# Shaping a minibinder for 3-hydroxyacyl-CoA dehydrogenase

The target is 3-hydroxyacyl-CoA dehydrogenase, possibly just one domain of it. Its binding site spans a largely hydrophobic sheet surface and the helices beside it. A 66-residue minibinder lays a short strand along the sheet's edge and two helices across its face. All structures and binding effects here are computed predictions, and none has been measured.

Target sequence: MVELPIVTDDSGFPDPAPLVANLALCVVEILAGARNIDQLSRWVSDDVFIHLLRRSAIAARTRRLTGATVQRPRLLVGDPVVARPLDGVVEAVVLVHQPNRSRAVAIRLDAVGERWRASAISVL

Starting binder: EIFFIGSGNSLEGVEFLKRAFERALEELEEESDDKNSERKKELMEIFRNFMEKLNEYEEELRERER

Backbone model:
């Protein structure tokens, strides 16, 4: 599944859960070197974009120095647990499962116009 | 290894994660147990374990500032 955001729901405002799941998947793939970060540029804040780019560059350098190759990870994304602490704000946590471990991804979305944009992402 | 992305500094990233996990646990606790009681329990335990790891990491970060 490579399609990012889904069209709007009943309210005309996008359902955040599919976006959270897709962002989490994409972030883990980007860190693994298997996805181009530019695919996220319109869905994340500049701050998130810059930090993710920095982290992906560090990971790529580490792979080069250790002789590791890029492999597309086999990932299963769980259903996000979504909270709405304020109007126009979503905070969500979703698990991303790999064969050897599970990672938690926390995402904050802010409403910008009629779209969600990730203003913070953290991966454990 | 754990990475914090798009947060200000490492401590701000930890605070965001802790808040996110706390809210997620509250959402799960408020869900009905009828259909997914065992899955709900497993997920809550996983989140609590991540919260413990976050607390340990936060302690390490604060000690580096002393």
């Amino acid at each position: 599944m490579v399609e990012l955001p889904i069209v709007t729901d009943d309210s005309g405002f996008p359902d955040p859960a599919p976006l959270v799941a897709n962002l989490a998947l994409c972030v883990v793939e980007i860190l693994a070197g298997a996805r181009n970060i530019d695919q996220l540029s319109r869905w994340v804040s500049d701050d998130v974009f810059i930090h993710l780019l920095r982290r992906s560059a560090i990971a790529a350098r580490t792979r080069r120095l250790t002789g590791a190759t890029v492999q597309r990870p086999r990932l299963l994304v769980g259903d996000p647990v979504v909270a709405r602490p304020l109007d126009g704000v979503v905070e969500a946590v979703v698990l991303v499962h790999q064969p050897n471990r599970s990672r938690a991804v926390a995402i904050r979305l802010d409403a910008v116009g009629e779209r969600w944009r990730a203003s913070a992402i953290s991966v454990l | 290894e754990i990475f914090f992305i798009g947060s200000g500094n490492s401590l701000e990233g930890v605070e965001f994660l802790k808040r996110a996990f706390e809210r997620a646990l509250e959402e799960l606790e408020e869900e009905s147990d009828d259909k997914n009681s065992e899955r709900k329990k497993e997920l809550m335990e996983i989140f609590r374990n991540f919260m413990e790891k976050l607390n340990e990491y936060e302690e390490e970060l604060r000690e580096r500032e002393r």

Each candidate is made from the running best, initially the starting binder, and compared with it.

## The first helix and its neighbors

The first candidate changes A to V at position 20, where the binder's alanine only grazes the target's E91, V93 and A106. Predicted affinity is essentially unchanged. Valine fits more closely against those residues and reaches target A92, but binder A24 loses target V93, so the gain and loss may cancel.

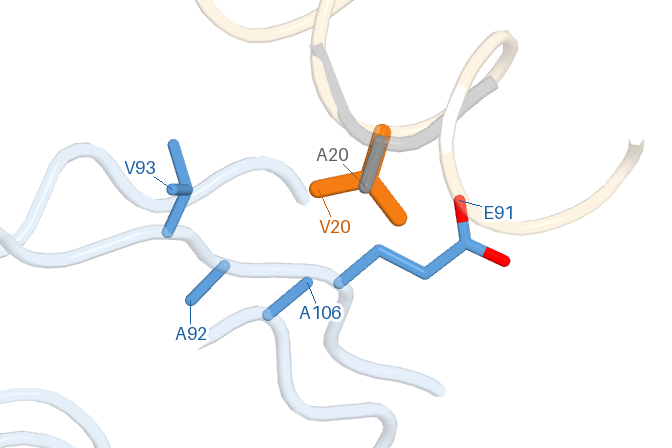
A to V at position 20 near target E91, A92, V93 and A106, with the old side chain gray, the new one orange and target residues blue. The close-ups each come from a single predicted structure, whose polar contacts are dashed; the description keeps to bonds found in a majority of the models.

Next comes R to Y at position 23. This binder arginine rests against target A83 and P85 and forms a salt bridge with E91. The modelled interaction gets weaker. Tyrosine lies along target V81, V82 and A83 instead, and its neutral ring probably cannot make up for the lost charge pairing.

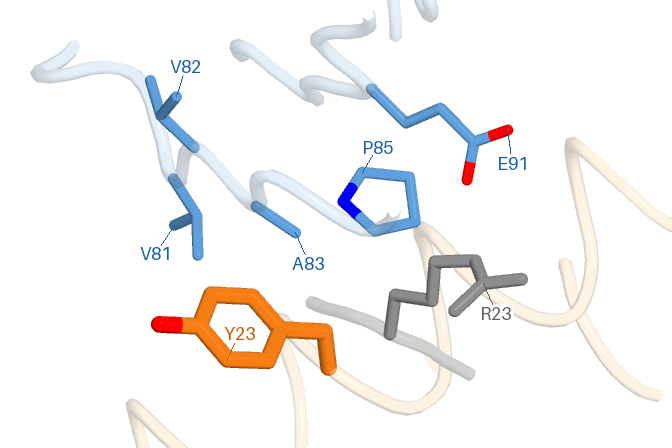
R to Y at position 23, with target V81, V82, A83, P85 and E91.

Another candidate combines I to T at position 5, S to T at 7, L to A at 17 and L to Y at 54. Binder I5 contacts target L31, H51 and L52, and L17 contacts S122. Binder S7 brushes target D47, H51 and S122, while L54 skims L124.

Predicted affinity stays about level. Binder T5 meets target V48 and H51 and adds a hydrogen bond to I121's backbone, and T7's backbone bonds to D47. Binder A17 makes only faint contact and Y54 nothing lasting. New polar bonds may offset lost packing.

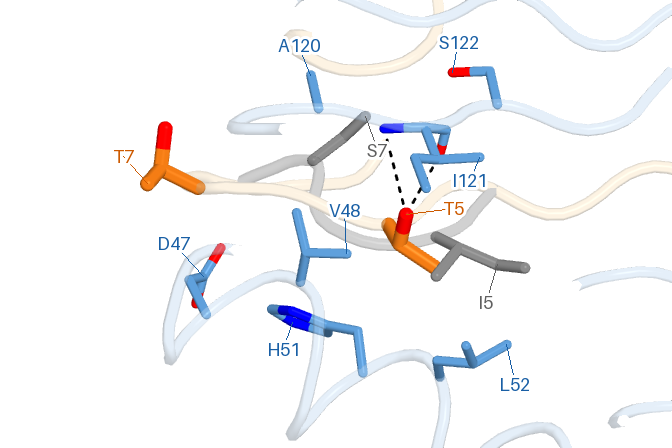
I to T at position 5 and S to T at 7, with target D47, V48, H51, L52 and I121.

Four mutations again arrive together: I to M at position 2, I to Q at 5, R to I at 23 and F to I at 47. Binder I2 touches target L124, I5 and R23 hold the contacts described above, and F47 covers V81, V93 and L95.

Predicted affinity decreases, and the binder adopts a different pose. Its M2 now meets target D47, V48 and H51, its I23 touches V81, and Q5 and I47 have no stable partners. Altering several anchors at once likely undermines the original arrangement.

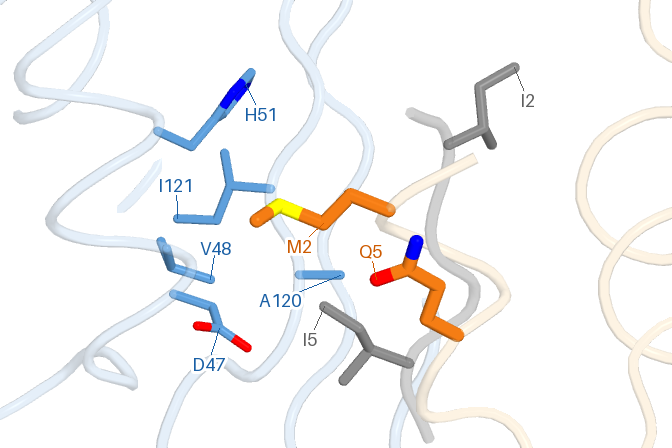
I to Q at position 5 and I to M at 2, with the old binder overlaid on the new pose near target D47, V48, H51 and I121.

E to I at position 27 replaces a binder glutamate lying against target V81 and A83. The modelled interaction holds about steady. Isoleucine touches the same residues, suggesting that glutamate's carbon stem already supplies the packing available here.

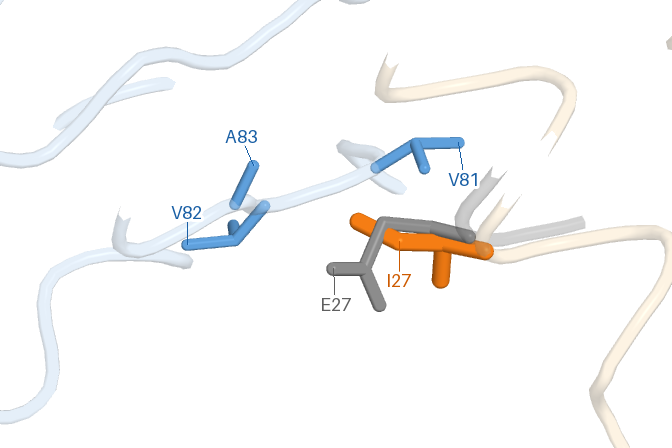
E to I at position 27, beside target V81, V82 and A83.

One residue along, L to R at position 28 replaces a binder leucine that also leans on target V81. Predicted affinity decreases. Arginine only brushes target D79 and V81, and binder F16 and R23 lose some contacts. A charged side chain seems a poor cover for the valine, with no salt bridge to compensate.

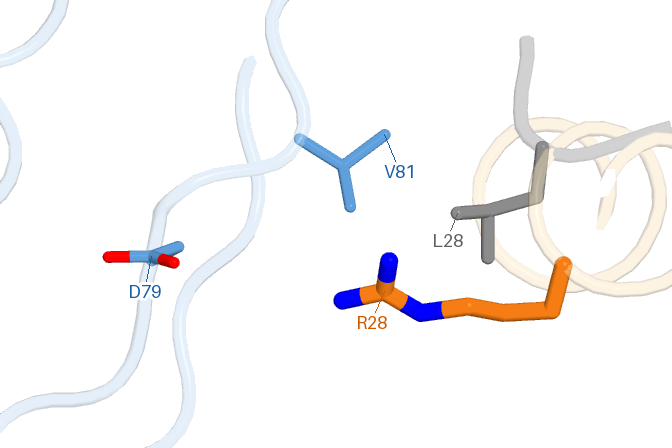
L to R at position 28, near target D79 and V81.

With F to I at position 21, the binder gives up a ring that touches target V93, A104 and L124. The modelled interaction gets stronger, and this candidate becomes the running best. Isoleucine itself only grazes V93 and L124, but binder F4, L17 and A20 gain contacts with target A120, A106 and V93, respectively, while a few others lapse. Removing bulk may let the binder settle more comfortably.

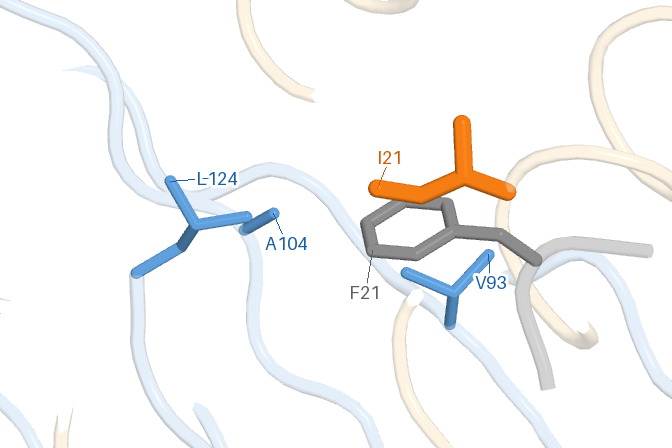
F to I at position 21, with target V93, A104 and L124.

## The edge strand and the helices around it

In the binder's strand, F to W at position 3 enlarges a ring that contacts target L31, R55 and V123, at a residue whose backbone pairs with V123. Predicted affinity decreases. Tryptophan keeps all of these, although binder F4 loses target A120. The bigger ring might nudge the strand, but the contacts offer little explanation.

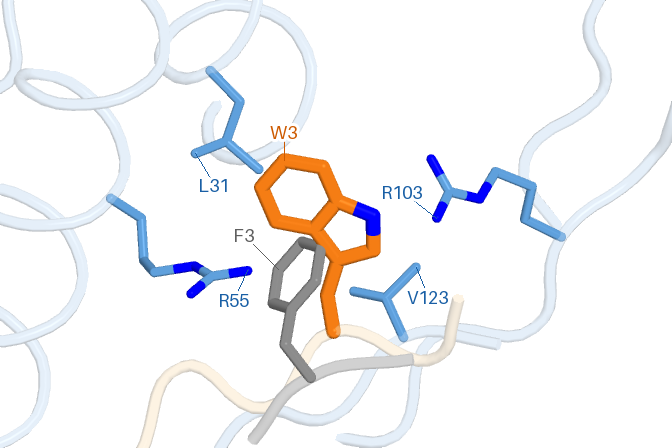
F to W at position 3, with target L31, R55, R103 and V123.

I to T at position 5 now appears alone. In the running best, this isoleucine touches target V48, H51, L52 and I121 and pairs with I121's backbone. Predicted affinity hardly moves. Threonine keeps V48, H51 and the pairing, and its extra hydrogen bond to I121's backbone plausibly offsets the reduced packing.

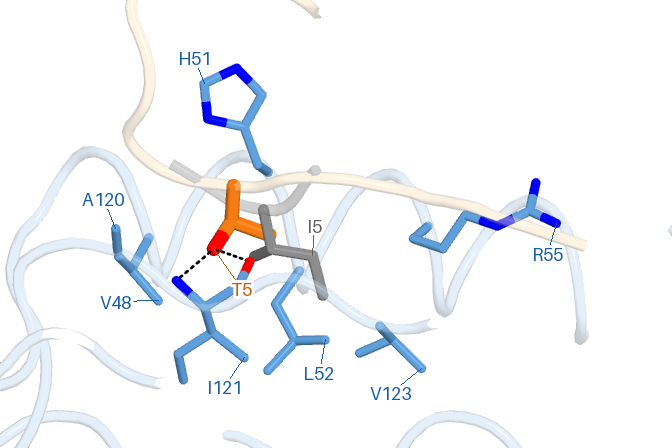
I to T at position 5, with target V48, H51, L52 and I121.

I to V at position 21 trims the binder residue that lightly touches target V93 and L124. The modelled interaction gets weaker. Valine keeps no consistent contact with the target. Of the residues tried here, isoleucine appears best sized, with phenylalanine perhaps too bulky and valine too short.

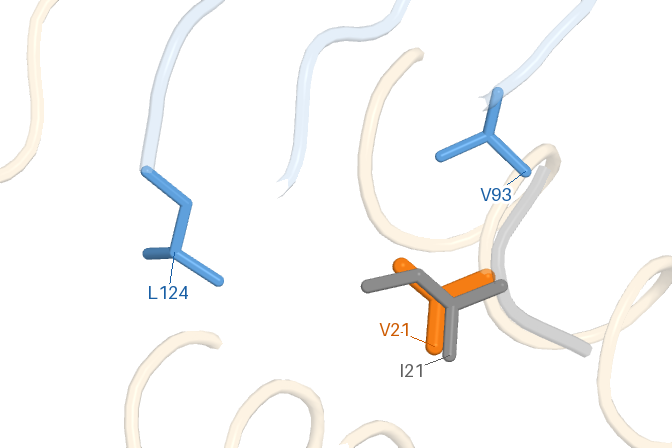
I to V at position 21, near target V93 and L124.

The next candidate carries I to F at position 5, L to A at 17, L to R at 43 and E to A at 45. Binder I5 sits among target V48, H51, L52 and I121, and L17 touches A106 and S122. Binder L43 skims target L95, and E45 has no regular partner.

Predicted affinity increases, and all four mutations enter the running best. Binder F5 keeps isoleucine's partners and adds target L31 and R55, while R43 hydrogen-bonds to the backbone of target D79. Binder A17 makes only light contact, and A45 stays clear. A better-filled pocket at position 5 is a plausible contributor, though this candidate cannot separate the effects.

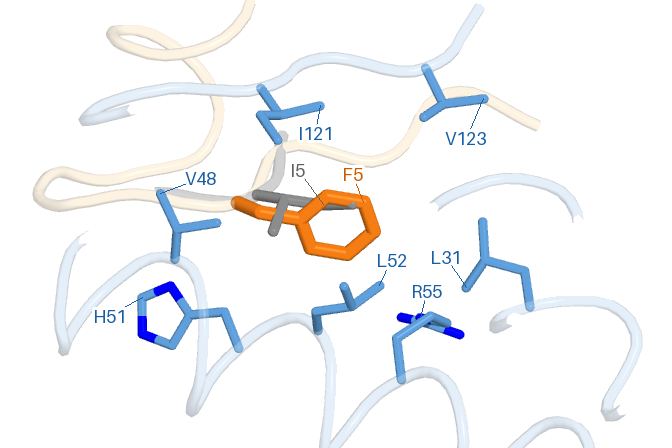
I to F at position 5, with target L31, V48, H51, L52, R55 and I121.

F to Y at position 5 adds a hydroxyl to the ring lodged among target L31, V48, H51, L52, R55 and I121. The modelled interaction gets weaker. Tyrosine gains target V123 but loses L31, as does binder F3. The hydroxyl probably fits poorly at the pocket's hydrophobic end.

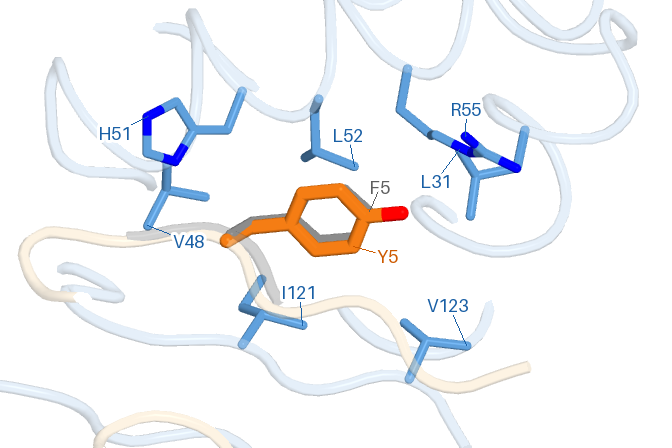
F to Y at position 5, with target L31, V48, H51, L52, R55 and V123.

The same substitution next door, F to Y at position 4, alters a binder ring resting on target A120. Predicted affinity increases, and Y4 joins the running best. It makes only glancing contact with target H51, A120, I121 and S122, so the contacts leave the gain unexplained.

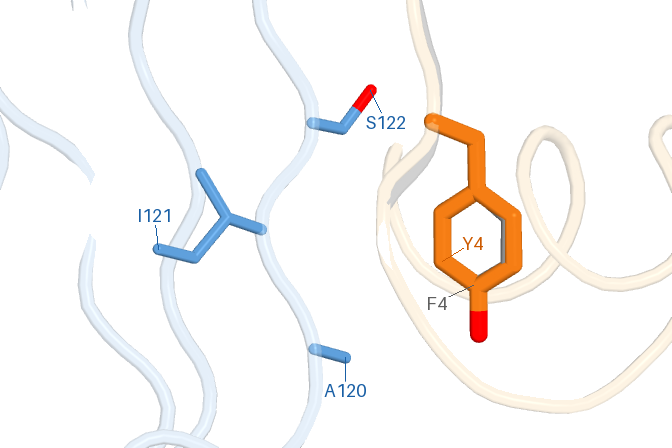
F to Y at position 4, beside target A120, I121 and S122.

F to Q at position 5 puts an amide in place of the ring spanning the target pocket from L31 to I121. Predicted affinity decreases sharply. Glutamine retains target H51, L52 and I121 but loses L31, V48 and R55, and binder G6's backbone bond to H51 disappears. This flexible, polar side chain likely underfills the pocket, and it lacks the extra bond threonine made.

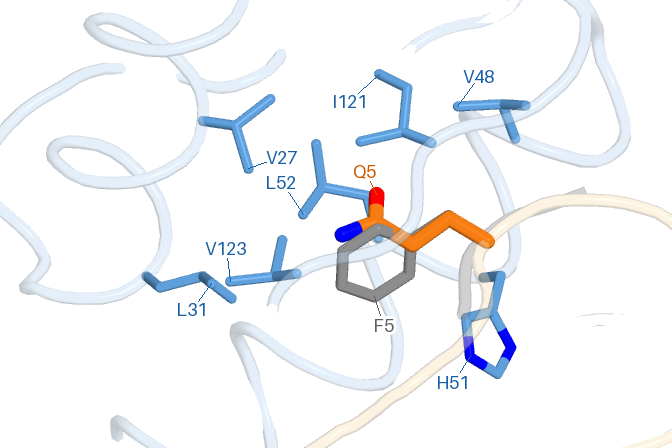
F to Q at position 5, with target V27, L31, V48, H51, L52 and I121.

F to Y at position 5 returns, now alongside binder Y4, replacing the same ring that reaches target L31. Once more the modelled interaction gets weaker. Tyrosine again trades L31 for V123, reinforcing the inference that the hydroxyl displaces the ring.

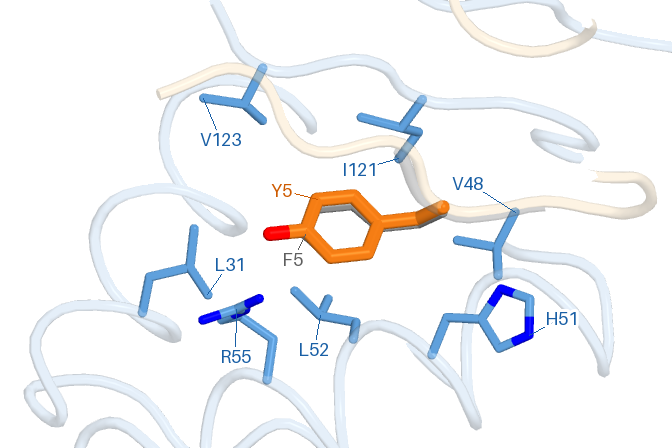
F to Y at position 5, with target L31, H51, R55, I121 and V123.

## The second helix and the wider interface

F to K at position 50 replaces a binder ring lying against target R103, A104 and L124. Predicted affinity remains much the same, so F50 stays. Lysine still touches L124 and hydrogen-bonds to the backbones of target S102 and L124, apparently a fair exchange for the ring's packing.

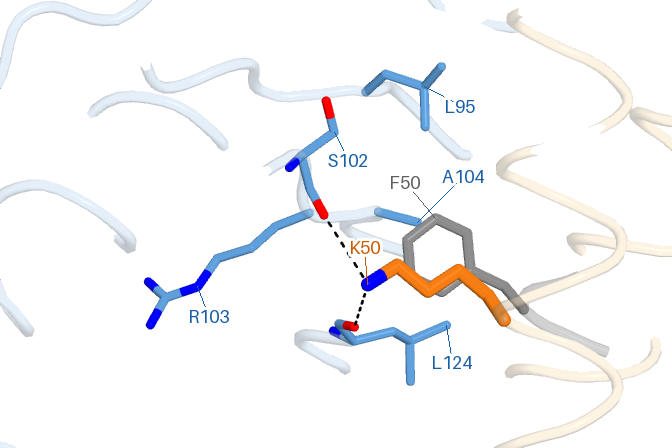
F to K at position 50, with target S102, R103, A104 and L124.

A broader candidate combines F to L at position 5, F to Y at 16, R to E at 43 and F to Y at 50. Binder F5 fills its pocket, and F16 covers target A106 to R108 and A120 to S122. Binder R43 bonds to target D79, and F50 lies against R103, A104 and L124.

The modelled interaction gets much weaker. Binder L5 loses target L31, V48 and R55, and E43 swaps the D79 bond for contact with L95. Binder Y16 forms hydrogen bonds with target A106, I121 and S122, and Y50 with S102. These bonds apparently cannot offset the losses, though no single mutation can be blamed.

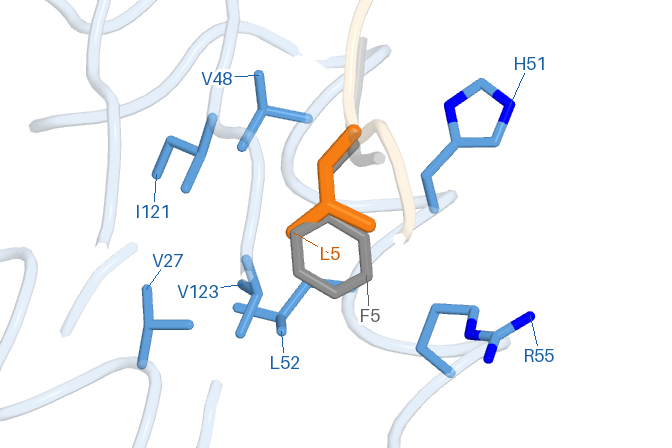
F to L at position 5, with target V48, H51, L52, R55 and I121.

## What the target wants

The best design overall carries Y4, F5, A17, I21, R43 and A45, and its predicted affinity is far higher than the starting binder's.

Final binder: EIFYFGSGNSLEGVEFAKRAIERALEELEEESDDKNSERKKERMAIFRNFMEKLNEYEEELRERER

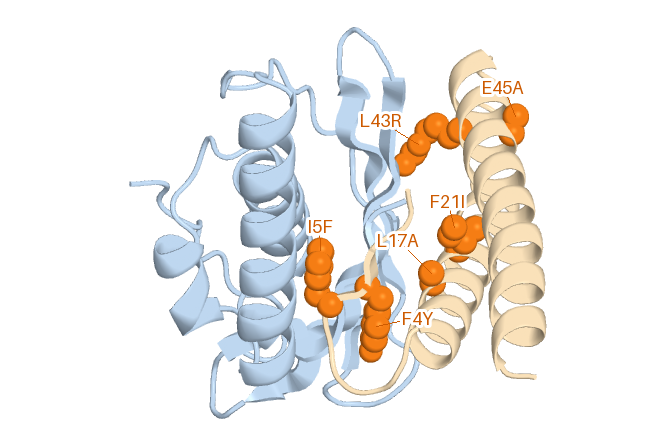
The final complex, with the target pale blue, the binder pale orange and side chains that differ from the start as orange spheres.

The predictions favor a binder strand whose positions 3 and 5 pair with the backbones of target V123 and I121. Both suit phenylalanine, with F5 filling the pocket around target L31, V48, H51, L52 and R55. Position 4 prefers tyrosine, for unclear reasons.

Across the sheet, the modelled interface rests on binder F16 near target A106 and A120, and on F47 over V81, V93 and L95, although neither was varied alone. The predictions also favor a medium-sized isoleucine at 21, arginine at 23 to pair with target E91, and hydrophobic leucine at 28 against V81. Binder R43 reaches target D79, but its own contribution is untested. Positions 20, 27 and 50 tolerate the single substitutions tried.

The predictions argue against tryptophan at 3, tyrosine or glutamine in place of F5, valine at 21, tyrosine at 23 and arginine at 28.